Interviewer: The target is a DNA-binding protein from Bacteroidota: MTKETYKATLKHDTGTVTLTVVSLSGKQGAIQQIKTAEGCPECAIADIVQIDKNTIQDEMKAKTIEEAKSLAKGKSLEKQYKAEAIYIIYCNRTKYFYIDTDSLIRLWEQLIGYYENGTYTAEKSQS

The starting antibody Fv, numbered sequentially along each chain, is: VH: QITLKESGPTLVKPTQTLTLTCTFSGFSLDSHLYHVSWIRQPPGKALEWLALIRFKGPPVNNPSLKSRLTVTKDTSKNQVVLTMTNMDPVDTATYYCARSDNGYALDYWGQGTLVTVSS VL: DIQMTQSPSSLSTSVGDRVTITCRASQGIDFALAWYQQKPGKAPKLLIYEASALQSGVASRFSGSGSGTDFTFTISSLQPEDVATYFCQQDLSKPWTFGQGTKLEIK

Predicted starting complex, target first:
């Protein structure tokens, strides 16, 4: 997974605004964050350039739900996790699933479900 | 209506153990959507996050205080309890409980309770 | 631990003025930044989350921007009821940490 930093310039009626945006899903992810956060159409983004790029360790991530379920199930069977839920979270910015012992999510994430002692429970739809 | 309220002693002597109860309504810790945190604020100083408790799994404590903190819950009573051992005058602060929905930000806070540690 | 440093520590300005407060993280925190308002004797109130998202019920004169390490909170036109202390909080990495606050007053 690559963390990329972008500098974006937005046009308003009375001037311009400059933003720094960090994305895990490339330039399109940065654009989507700006549109969501500012409530603006994409055409309001006059310029967007990458200013930094980093690689992030992805040990707890998966490209497919099947892989994510395999990781979460395995973790839920480990001794230290017997009293815990292992959550599966989808990141809309990166298009990856990841697992976590915490159910807190960002604006661009979706809680899919969790494993507890090898047993899966799906999260109810909220749409 | 979502509300949280802290209750417990307002005066504690050095070395004593503090026990505070957060009673909340309008949500429950019987689902993964909500977390409750404890935060404190010494008079005139910055806020300090102490701990959170969630539906399943152990509470997460601030490492700087981990051996002194115990957080428990009673989901049927909508209560979370903070226990803090070996109180010292530097622990004098307003103590808050606050919730987050399945996001990270603390969107509802209790009114806070001032705890003074003094001989 | 991630340290959050706010600037300025206090600010006195006039009704109708634009107010800008900055918050700097000691390491990158993505968009994991909230802004709170605290009036004397009251609990903090969430204004902005995820760096720039406006909390429901919060006036539109409040806004936030930034990512990574540098964040800005803005009041577009100061109102008398905005007299308070404002502080940022990172929520990327536990322990979650707060800025020291900015006390805002009216001249």
């Amino acid at each position: 997974m690559t963390k990329e930093t972008y500098k974006a310039t937005l046009k308003h009626d009375t001037g311009t605004v400059t933003l720094t945006v960090v994305s895990l899903s490339g330039k399109q992810g940065a654009i989507q964050q700006i549109k969501t956060a500012e409530g603006c159409p994409e055409c309001a983004i006059a310029d967007i350039v990458q200013i930094d790029k980093n690689t992030i360790q992805d040990e707890m991530k998966a490209k497919t739900i099947e892989e994510a379920k395999s990781l979460a199930k395995g973790k839920s069977l480990e001794k230290q996790y017997k009293a815990e839920a292992i959550y599966i979270i989808y990141c809309n910015r990166t298009k990856y699933f990841y697992i976590d012992t915490d159910s807190l999510i960002r604006l661009w994430e979706q809680l899919i479900g969790y494993y507890e002692n090898g047993t899966y429970t799906a999260e109810k739809s909220q749409s | 209506q979502i509300t949280l309220k802290e209750s417990g002693p307002t005066l504690v002597k050095p070395t004593q153990t503090l026990t505070l109860t957060c009673t909340f309504s309008g949500f429950s810790l019987d689902s993964h959507l909500y977390h409750v945190s404890w935060i404190r604020q010494p008079p005139g100083k910055a806020l300090e996050w102490l701990a959170l408790i969630r539906f399943k799994g152990p509470p997460v404590n601030n490492p700087s205080l981990k051996s002194r903190l115990t957080v428990t819950k009673d989901t049927s009573k909508n209560q979370v309890v903070l226990t803090m051992t070996n109180m010292d005058p530097v622990d004098t602060a307003t103590y808050y409980c606050a919730r987050s929905d399945n996001g990270y930000a603390l969107d509802y806070w209790g009114q806070g309770t001032l705890v003074t540690v003094s001989s | 631990d991630i340290q959050m440093t706010q600037s300025p520590s206090s600010l006195s300005t006039s009704v109708g003025d634009r107010v800008t407060i900055t918050c700097r993280a000691s390491q990158g925190i993505d968009f994991a930044l909230a802004w709170y308002q605290q009036k004397p004797g009251k609990a903090p109130k969430l204004l902005i989350y995820e760096a720039s998202a406006l909390q429901s019920g919060v006036a539109s004169r409040f806004s936030g921007s930034g990512s990574g390490t540098d964040f800005t909170f803005t009041i577009s036109s100061l109102q008398p009821e905005d007299v308070a202390t404002y502080f940022c909080q990172q929520d990327l990495s536990k322990p979650w940490t707060f800025g020291q606050g900015t006390k805002l007053e009216i001249k």

Every structure and outcome here comes from prediction, not from measurement.

The first round pairs heavy Y104H with light D30R. Heavy Tyr104 lies against target Leu104, Ile105 and Arg106, hydrogen bonding to the leucine's backbone, while light Asp30 forms a salt bridge with target Arg93. What happens?

Designer: The pair is predicted to destabilize the complex greatly, leaving no reliable pose. Histidine offers less packing surface, and arginine faces a like charge, so either could be responsible. The starting design remains the template, the best so far, on which each round builds.

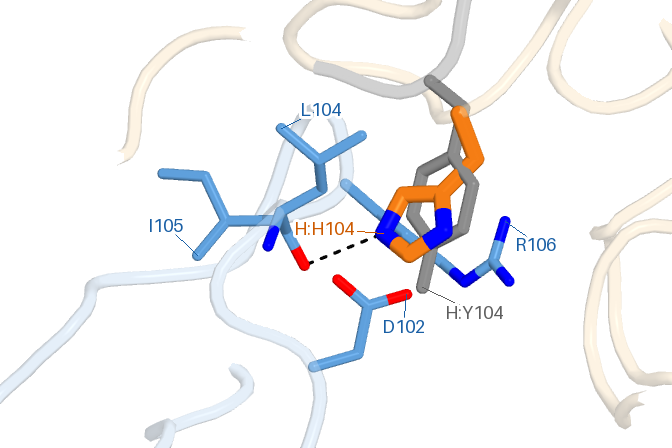
Heavy Y104H near target Asp102, Leu104, Ile105 and Arg106, with the old side chain gray, the new one orange and target residues blue. Throughout, dashed lines are the polar contacts of just the one model drawn; some don't hold up in repeat predictions, and the text doesn't count them.

Interviewer: What about heavy N102Q? The asparagine rests against target Ile105, and their backbones share a hydrogen bond.

Designer: That is predicted to stabilize the complex, and it enters the template. Glutamine keeps both contacts, although heavy Lys56 loses its packing against target Glu116. The longer side chain may fit more comfortably, but the contacts don't explain the gain.

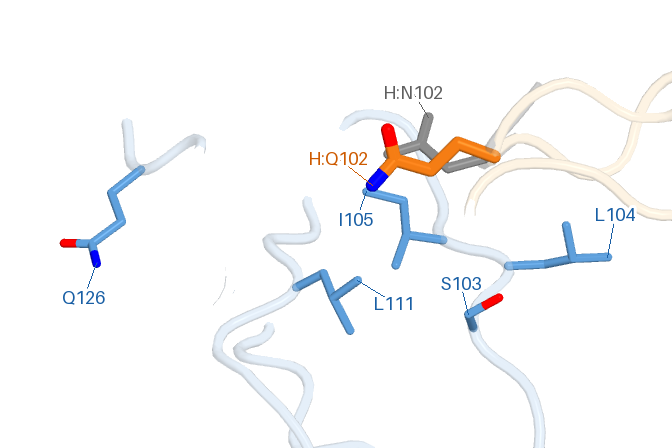
Heavy N102Q beside target Ser103, Leu104 and Ile105.

Interviewer: Next come light F31L, A53G, D91L and W96R. In that order, the old residues lie against target Trp108, graze Leu107, make a salt bridge and backbone hydrogen bond with Arg106, and contact Leu104.

Designer: Together they are predicted to destabilize the complex severely. No trustworthy pose emerges. Losing a charge pair and putting arginine beside a leucine both look costly, but their effects can't be separated.

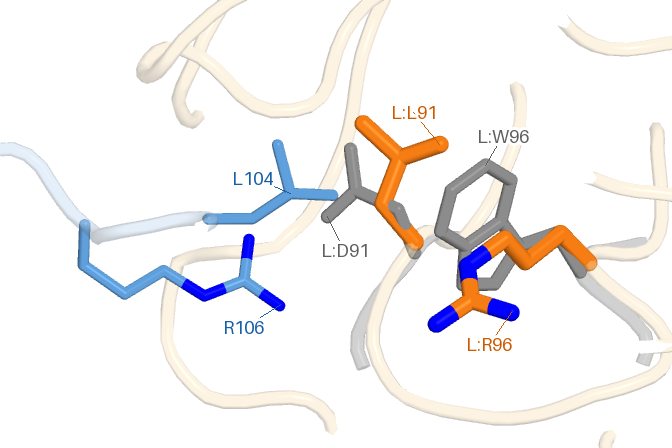
Light W96R and D91L, laid onto the template's pose, with target Leu104 and Arg106.

Interviewer: And light E50G with D91G? Both acids form salt bridges with target Arg106, and light Glu50 also contacts target Leu107.

Designer: A large destabilization is predicted, and the binder can't be placed with confidence. Target Arg106 probably needs its negative partners, though the glycines might also loosen the binder's loops.

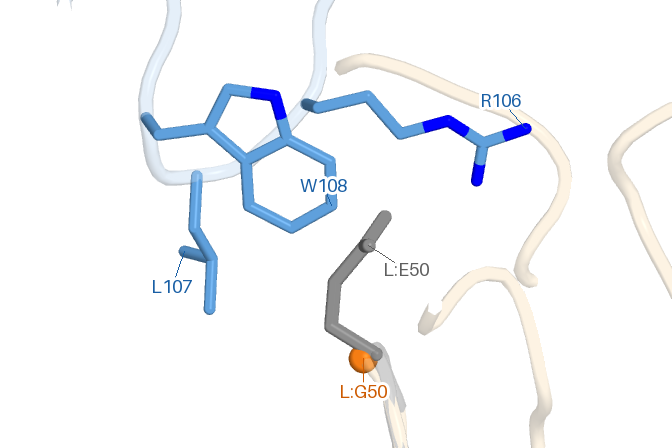
Light E50G, laid onto the template's pose, with target Arg106, Leu107 and Trp108.

Interviewer: Now take heavy R54N and G103D. The arginine pairs with target Asp102, and the glycine just brushes target Leu104 and Ile105.

Designer: This round is predicted to destabilize the complex sharply, with no dependable pose to inspect. It removes a salt bridge partner and sets an acid beside hydrophobic side chains, and either may hurt.

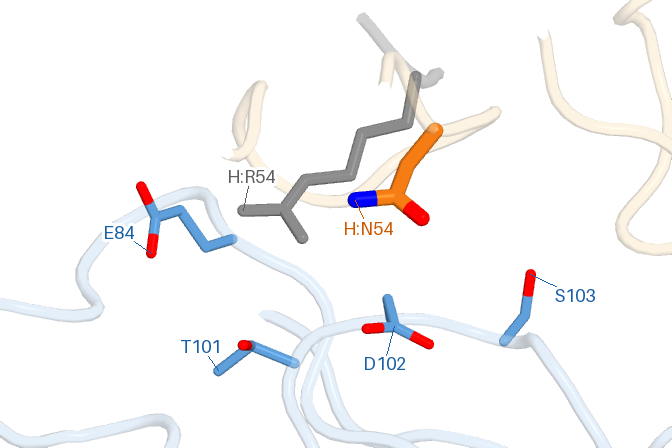
Heavy R54N with target Glu84, Thr101, Asp102 and Ser103.

Interviewer: How do heavy S100G and Y104F fare? The serine skims target Leu104, while the tyrosine bonds to that residue's backbone and covers the stretch through Arg106.

Designer: They are predicted to leave the complex far less stable, and the pose is uncertain. Phenylalanine keeps the ring but lacks the hydroxyl, which suggests the hydrogen bond matters. Extra flexibility from glycine is another possibility.

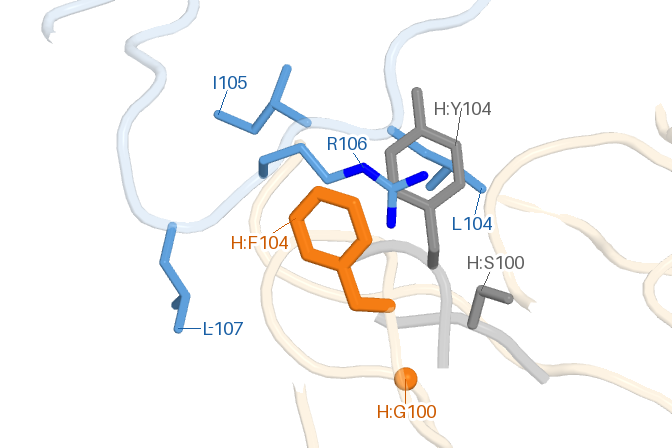
Heavy Y104F and S100G along target Leu104 to Leu107.

Interviewer: Consider heavy L33R with H35Y. The leucine has no lasting target contact, while the histidine hydrogen bonds to target Asp102 and leans on Leu104.

Designer: These are predicted to stabilize the complex, so both join the template. Heavy Tyr35 keeps the histidine's contacts, adds packing against target Asp102 and bonds to the backbone of target Ser103. Heavy Arg33 only grazes target Leu104, which gains packing from heavy Ser100 and loses it from light Trp96. Tyrosine's longer reach is a plausible reason, though neither substitution is tested alone.

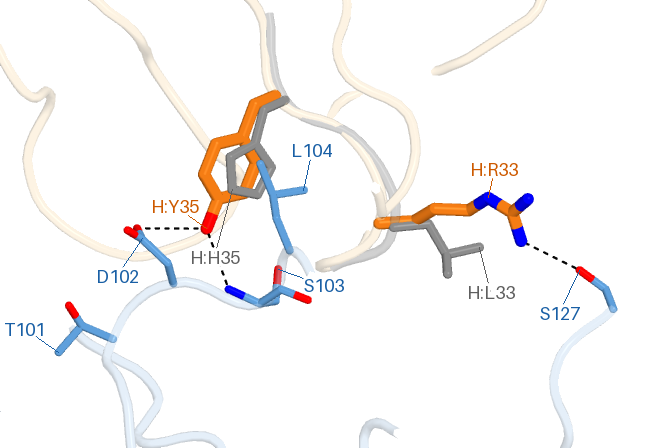
Heavy H35Y and L33R near target Thr101 to Leu104.

Interviewer: What does light D91W do alone? The aspartate holds target Arg106 through a salt bridge and a backbone hydrogen bond.

Designer: It is predicted to destabilize the complex greatly, and no credible pose remains. Leucine, glycine and tryptophan here all appear in poor variants. Their sizes differ widely, so the missing charge is the likeliest common cause.

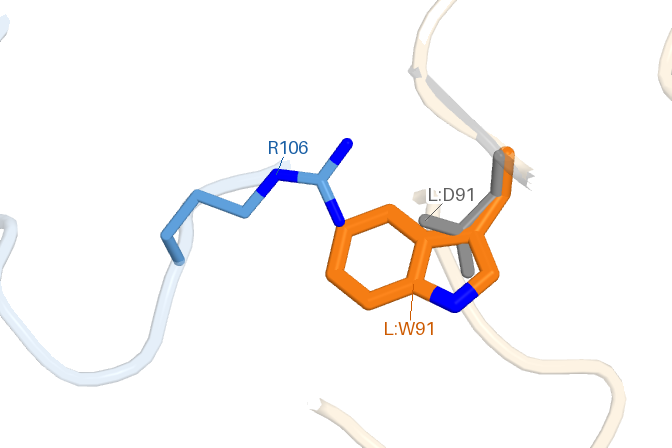
Light D91W, laid onto the template's pose, beside target Arg106.

Interviewer: The next round combines heavy Y34V and G103T with light F31E and K94Y. Heavy Tyr34 has no steady contact, and heavy Gly103 brushes target Leu104 and Ile105. Light Phe31 rests on target Trp108, and light Lys94 pairs with target Asp102.

Designer: The combination is predicted to stabilize the complex and becomes the template. Light Glu31 still meets target Trp108 and takes over the salt bridge to target Arg93 from light Asp30. Light Tyr94 hydrogen bonds to target Asp102 and packs against it, while the new heavy residues touch the target only lightly. Combining polar contacts with packing may help, but no single substitution can take the credit.

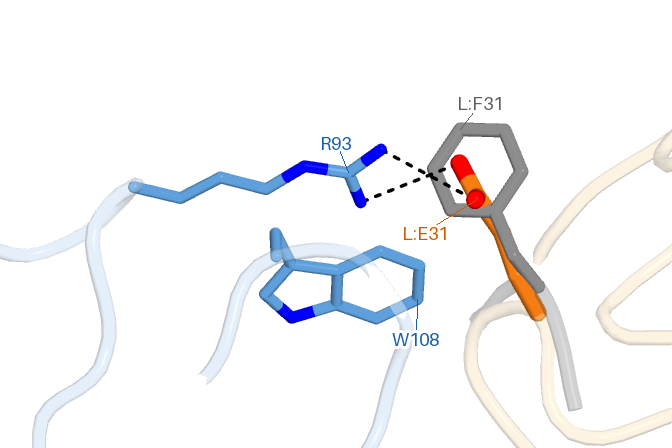
Light F31E with target Arg93 and Trp108.

Interviewer: What about heavy Y35H with light A32G? The tyrosine engages target Asp102, Ser103 and Leu104, and the alanine scarcely reaches target Arg106.

Designer: The prediction is a much less stable complex. Histidine keeps the contacts with target Asp102 and Leu104 but misses the Ser103 backbone. Heavy His32 also loses its bond to that serine and its packing against target Tyr87. A looser hold around the serine may be the cost.

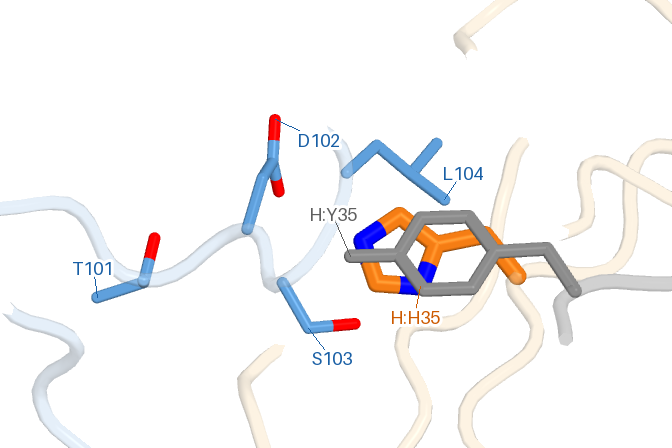
Heavy Y35H beside target Thr101, Asp102, Ser103 and Leu104.

Interviewer: Suppose heavy Y35H comes with heavy G57R, heavy Q102G and light E31F. Besides the tyrosine's contacts, the glycine skims target Ala83 and Glu84, the glutamine holds Ile105, and the glutamate meets Arg93 and Trp108.

Designer: That set is predicted to destabilize the complex heavily. The pose shifts, and heavy Arg57 gains a salt bridge with target Glu84 and a hydrogen bond to Thr101. Those apparently can't offset losing the tyrosine's bond to target Ser103, the packing against Ile105 and the bridge to Arg93.

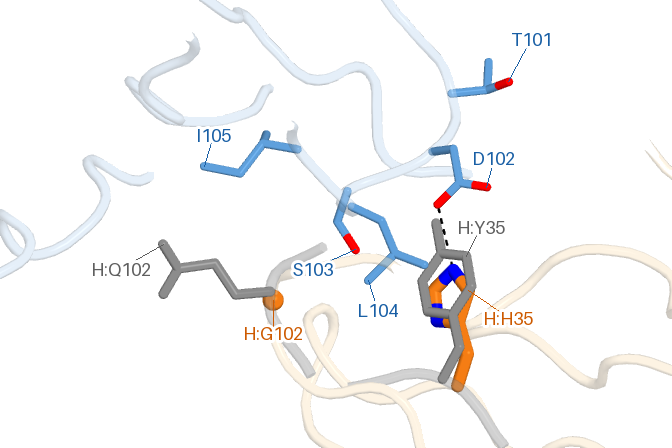
Heavy Y35H and Q102G along target Thr101 to Ile105.

Interviewer: Then heavy R33S and light E50Q? The arginine grazes target Leu104 and Gln126. The glutamate lies against target Arg106 and Leu107, forming a salt bridge with the former.

Designer: Predicted stability falls steeply. Light Gln50 preserves the packing and bonds to the backbone of target Leu107, but the salt bridge is gone. That fits target Arg106 needing acidic partners, although heavy Ser33, still brushing target Leu104, may contribute.

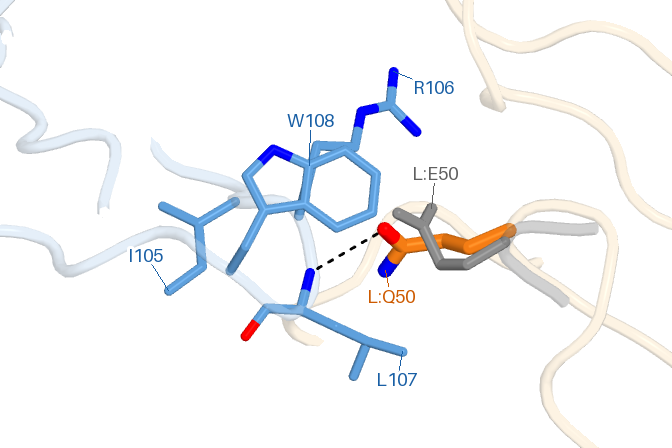
Light E50Q beside target Ile105 to Trp108.

Interviewer: Next are heavy K56R and light Y49V. The lysine lies along target Ala85, Tyr114 and Glu116, pairing with that acid. The framework tyrosine contacts target Leu107.

Designer: The complex is predicted to be about as stable as before, so the template stays. Arginine keeps the salt bridge but not the packing against target Tyr114. Valine hardly reaches target Leu107, while light Glu50 gains contact with target Trp108. Both positions seem tolerant, unless opposing effects cancel.

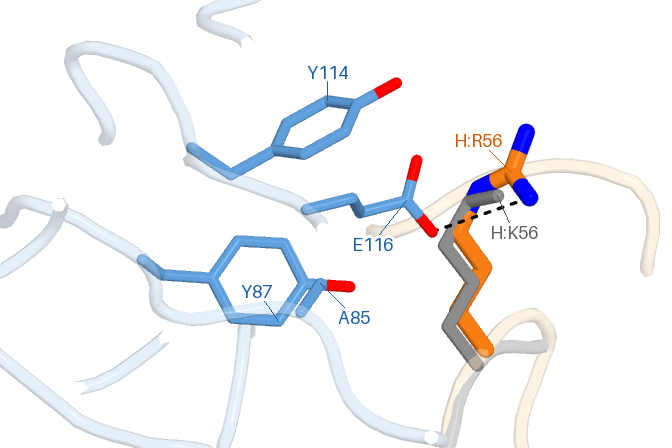
Heavy K56R with target Ala85, Tyr87, Tyr114 and Glu116.

Interviewer: How about heavy Y35H, D101W and Q102N with light A32G? The tyrosine spans target Asp102 to Leu104, heavy Asp101 has no steady contact, the glutamine holds target Ile105, and the alanine skims target Arg106.

Designer: They are predicted to destabilize the complex substantially. Heavy His35 retains only its packing against target Leu104, heavy Asn102 keeps just the backbone bond to target Ile105, and the tryptophan finds no lasting partner. Thinner contact along this target loop probably contributes.

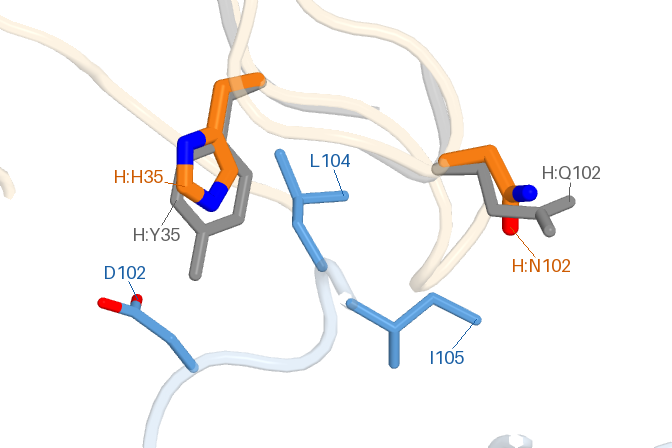
Heavy Y35H and Q102N with target Asp102, Leu104 and Ile105, the old binder laid onto the new pose.

Interviewer: And heavy F55V, where the phenylalanine makes no consistent contact with the target?

Designer: It is predicted to destabilize the complex, though less drastically. Valine makes no steady contact either, and heavy Arg33 gains a salt bridge with target Glu123, so the contacts don't explain the loss. Perhaps the ring supports the loop carrying heavy Arg54 and Lys56.

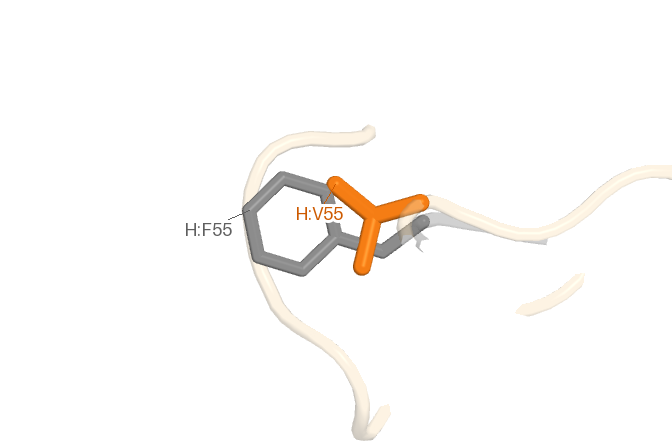
Heavy F55V, with no target residue close enough to draw.

Interviewer: What happens with light A32G by itself? The alanine only brushes target Arg106.

Designer: Predicted stability is essentially unchanged, and the template keeps alanine. Glycine makes the same marginal contact. This points to heavy Y35H as the likely source of the large loss when those two substitutions are paired.

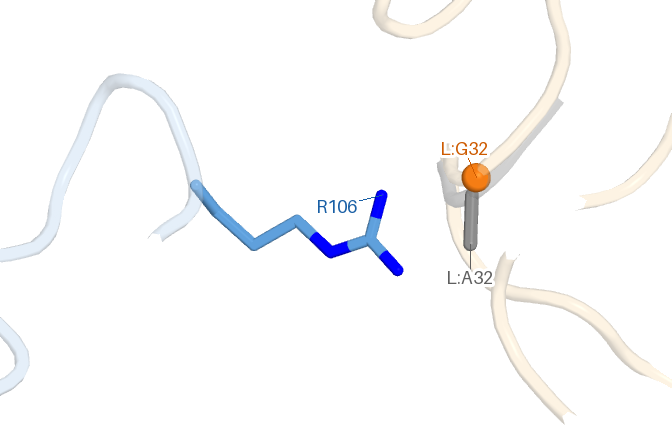
Light A32G beside target Arg106.

Interviewer: Now take heavy Y35M, K56R, S100M and T103V. The tyrosine bonds to target Asp102 and Ser103, and the lysine pairs with Glu116. The serine and threonine both graze target Leu104, the threonine also Ile105 and Leu107.

Designer: This group is predicted to destabilize the complex strongly. Both methionines pack against target Leu104, arginine keeps the salt bridge, and valine stays marginal. However, heavy Met35 makes neither of the tyrosine's hydrogen bonds, and heavy Tyr104 loses its bond to the target backbone. Hydrophobic contact seems a poor replacement for those bonds.

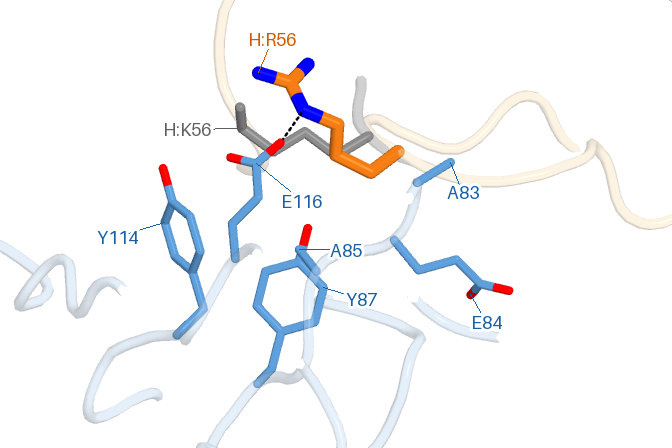
Heavy K56R near target Glu84, Ala85, Tyr114 and Glu116.

Interviewer: Which design comes out best overall?

Designer: The template carrying heavy L33R, Y34V, H35Y, N102Q and G103T with light F31E and K94Y. It is predicted to form a far more stable complex than the starting design, with a confidently modelled interface. Its sequence is: VH: QITLKESGPTLVKPTQTLTLTCTFSGFSLDSHRVYVSWIRQPPGKALEWLALIRFKGPPVNNPSLKSRLTVTKDTSKNQVVLTMTNMDPVDTATYYCARSDQTYALDYWGQGTLVTVSS VL: DIQMTQSPSSLSTSVGDRVTITCRASQGIDEALAWYQQKPGKAPKLLIYEASALQSGVASRFSGSGSGTDFTFTISSLQPEDVATYFCQQDLSYPWTFGQGTKLEIK

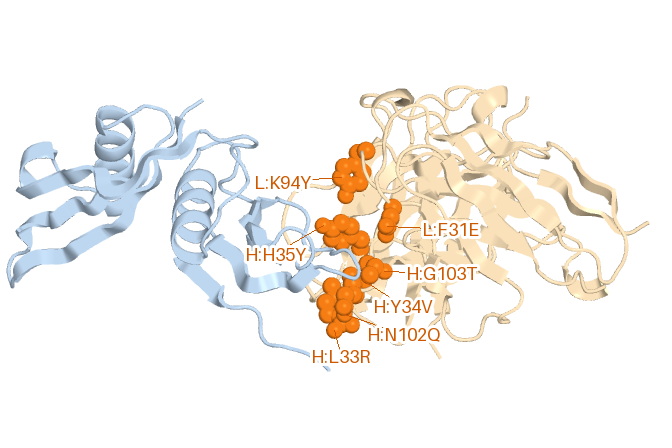
The whole final complex, with the target pale blue, the binder pale orange and side chains that differ from the start as orange spheres.

Interviewer: So what does this target want from a binder?

Designer: The predictions favor a close hold on the target loop from Asp102 to Trp108. Tyrosines at heavy 35 and 104 combine packing with hydrogen bonds to its backbone, and glutamine suits heavy 102 beside target Ile105. Charges should be complementary: light Glu50 and Asp91 for target Arg106, light Glu31 for target Arg93, heavy Arg54 for target Asp102, and lysine or arginine at heavy 56 for target Glu116. Light Tyr94 offers target Asp102 a neutral hydrogen bond partner.

The predictions disfavor removing the acids around target Arg106, replacing heavy Tyr35 or Tyr104, and shrinking heavy Phe55 to valine despite its lack of steady contact. Because many substitutions arrive in groups, the firmest preferences are the isolated ones: light Asp91, heavy Gln102 and heavy Phe55.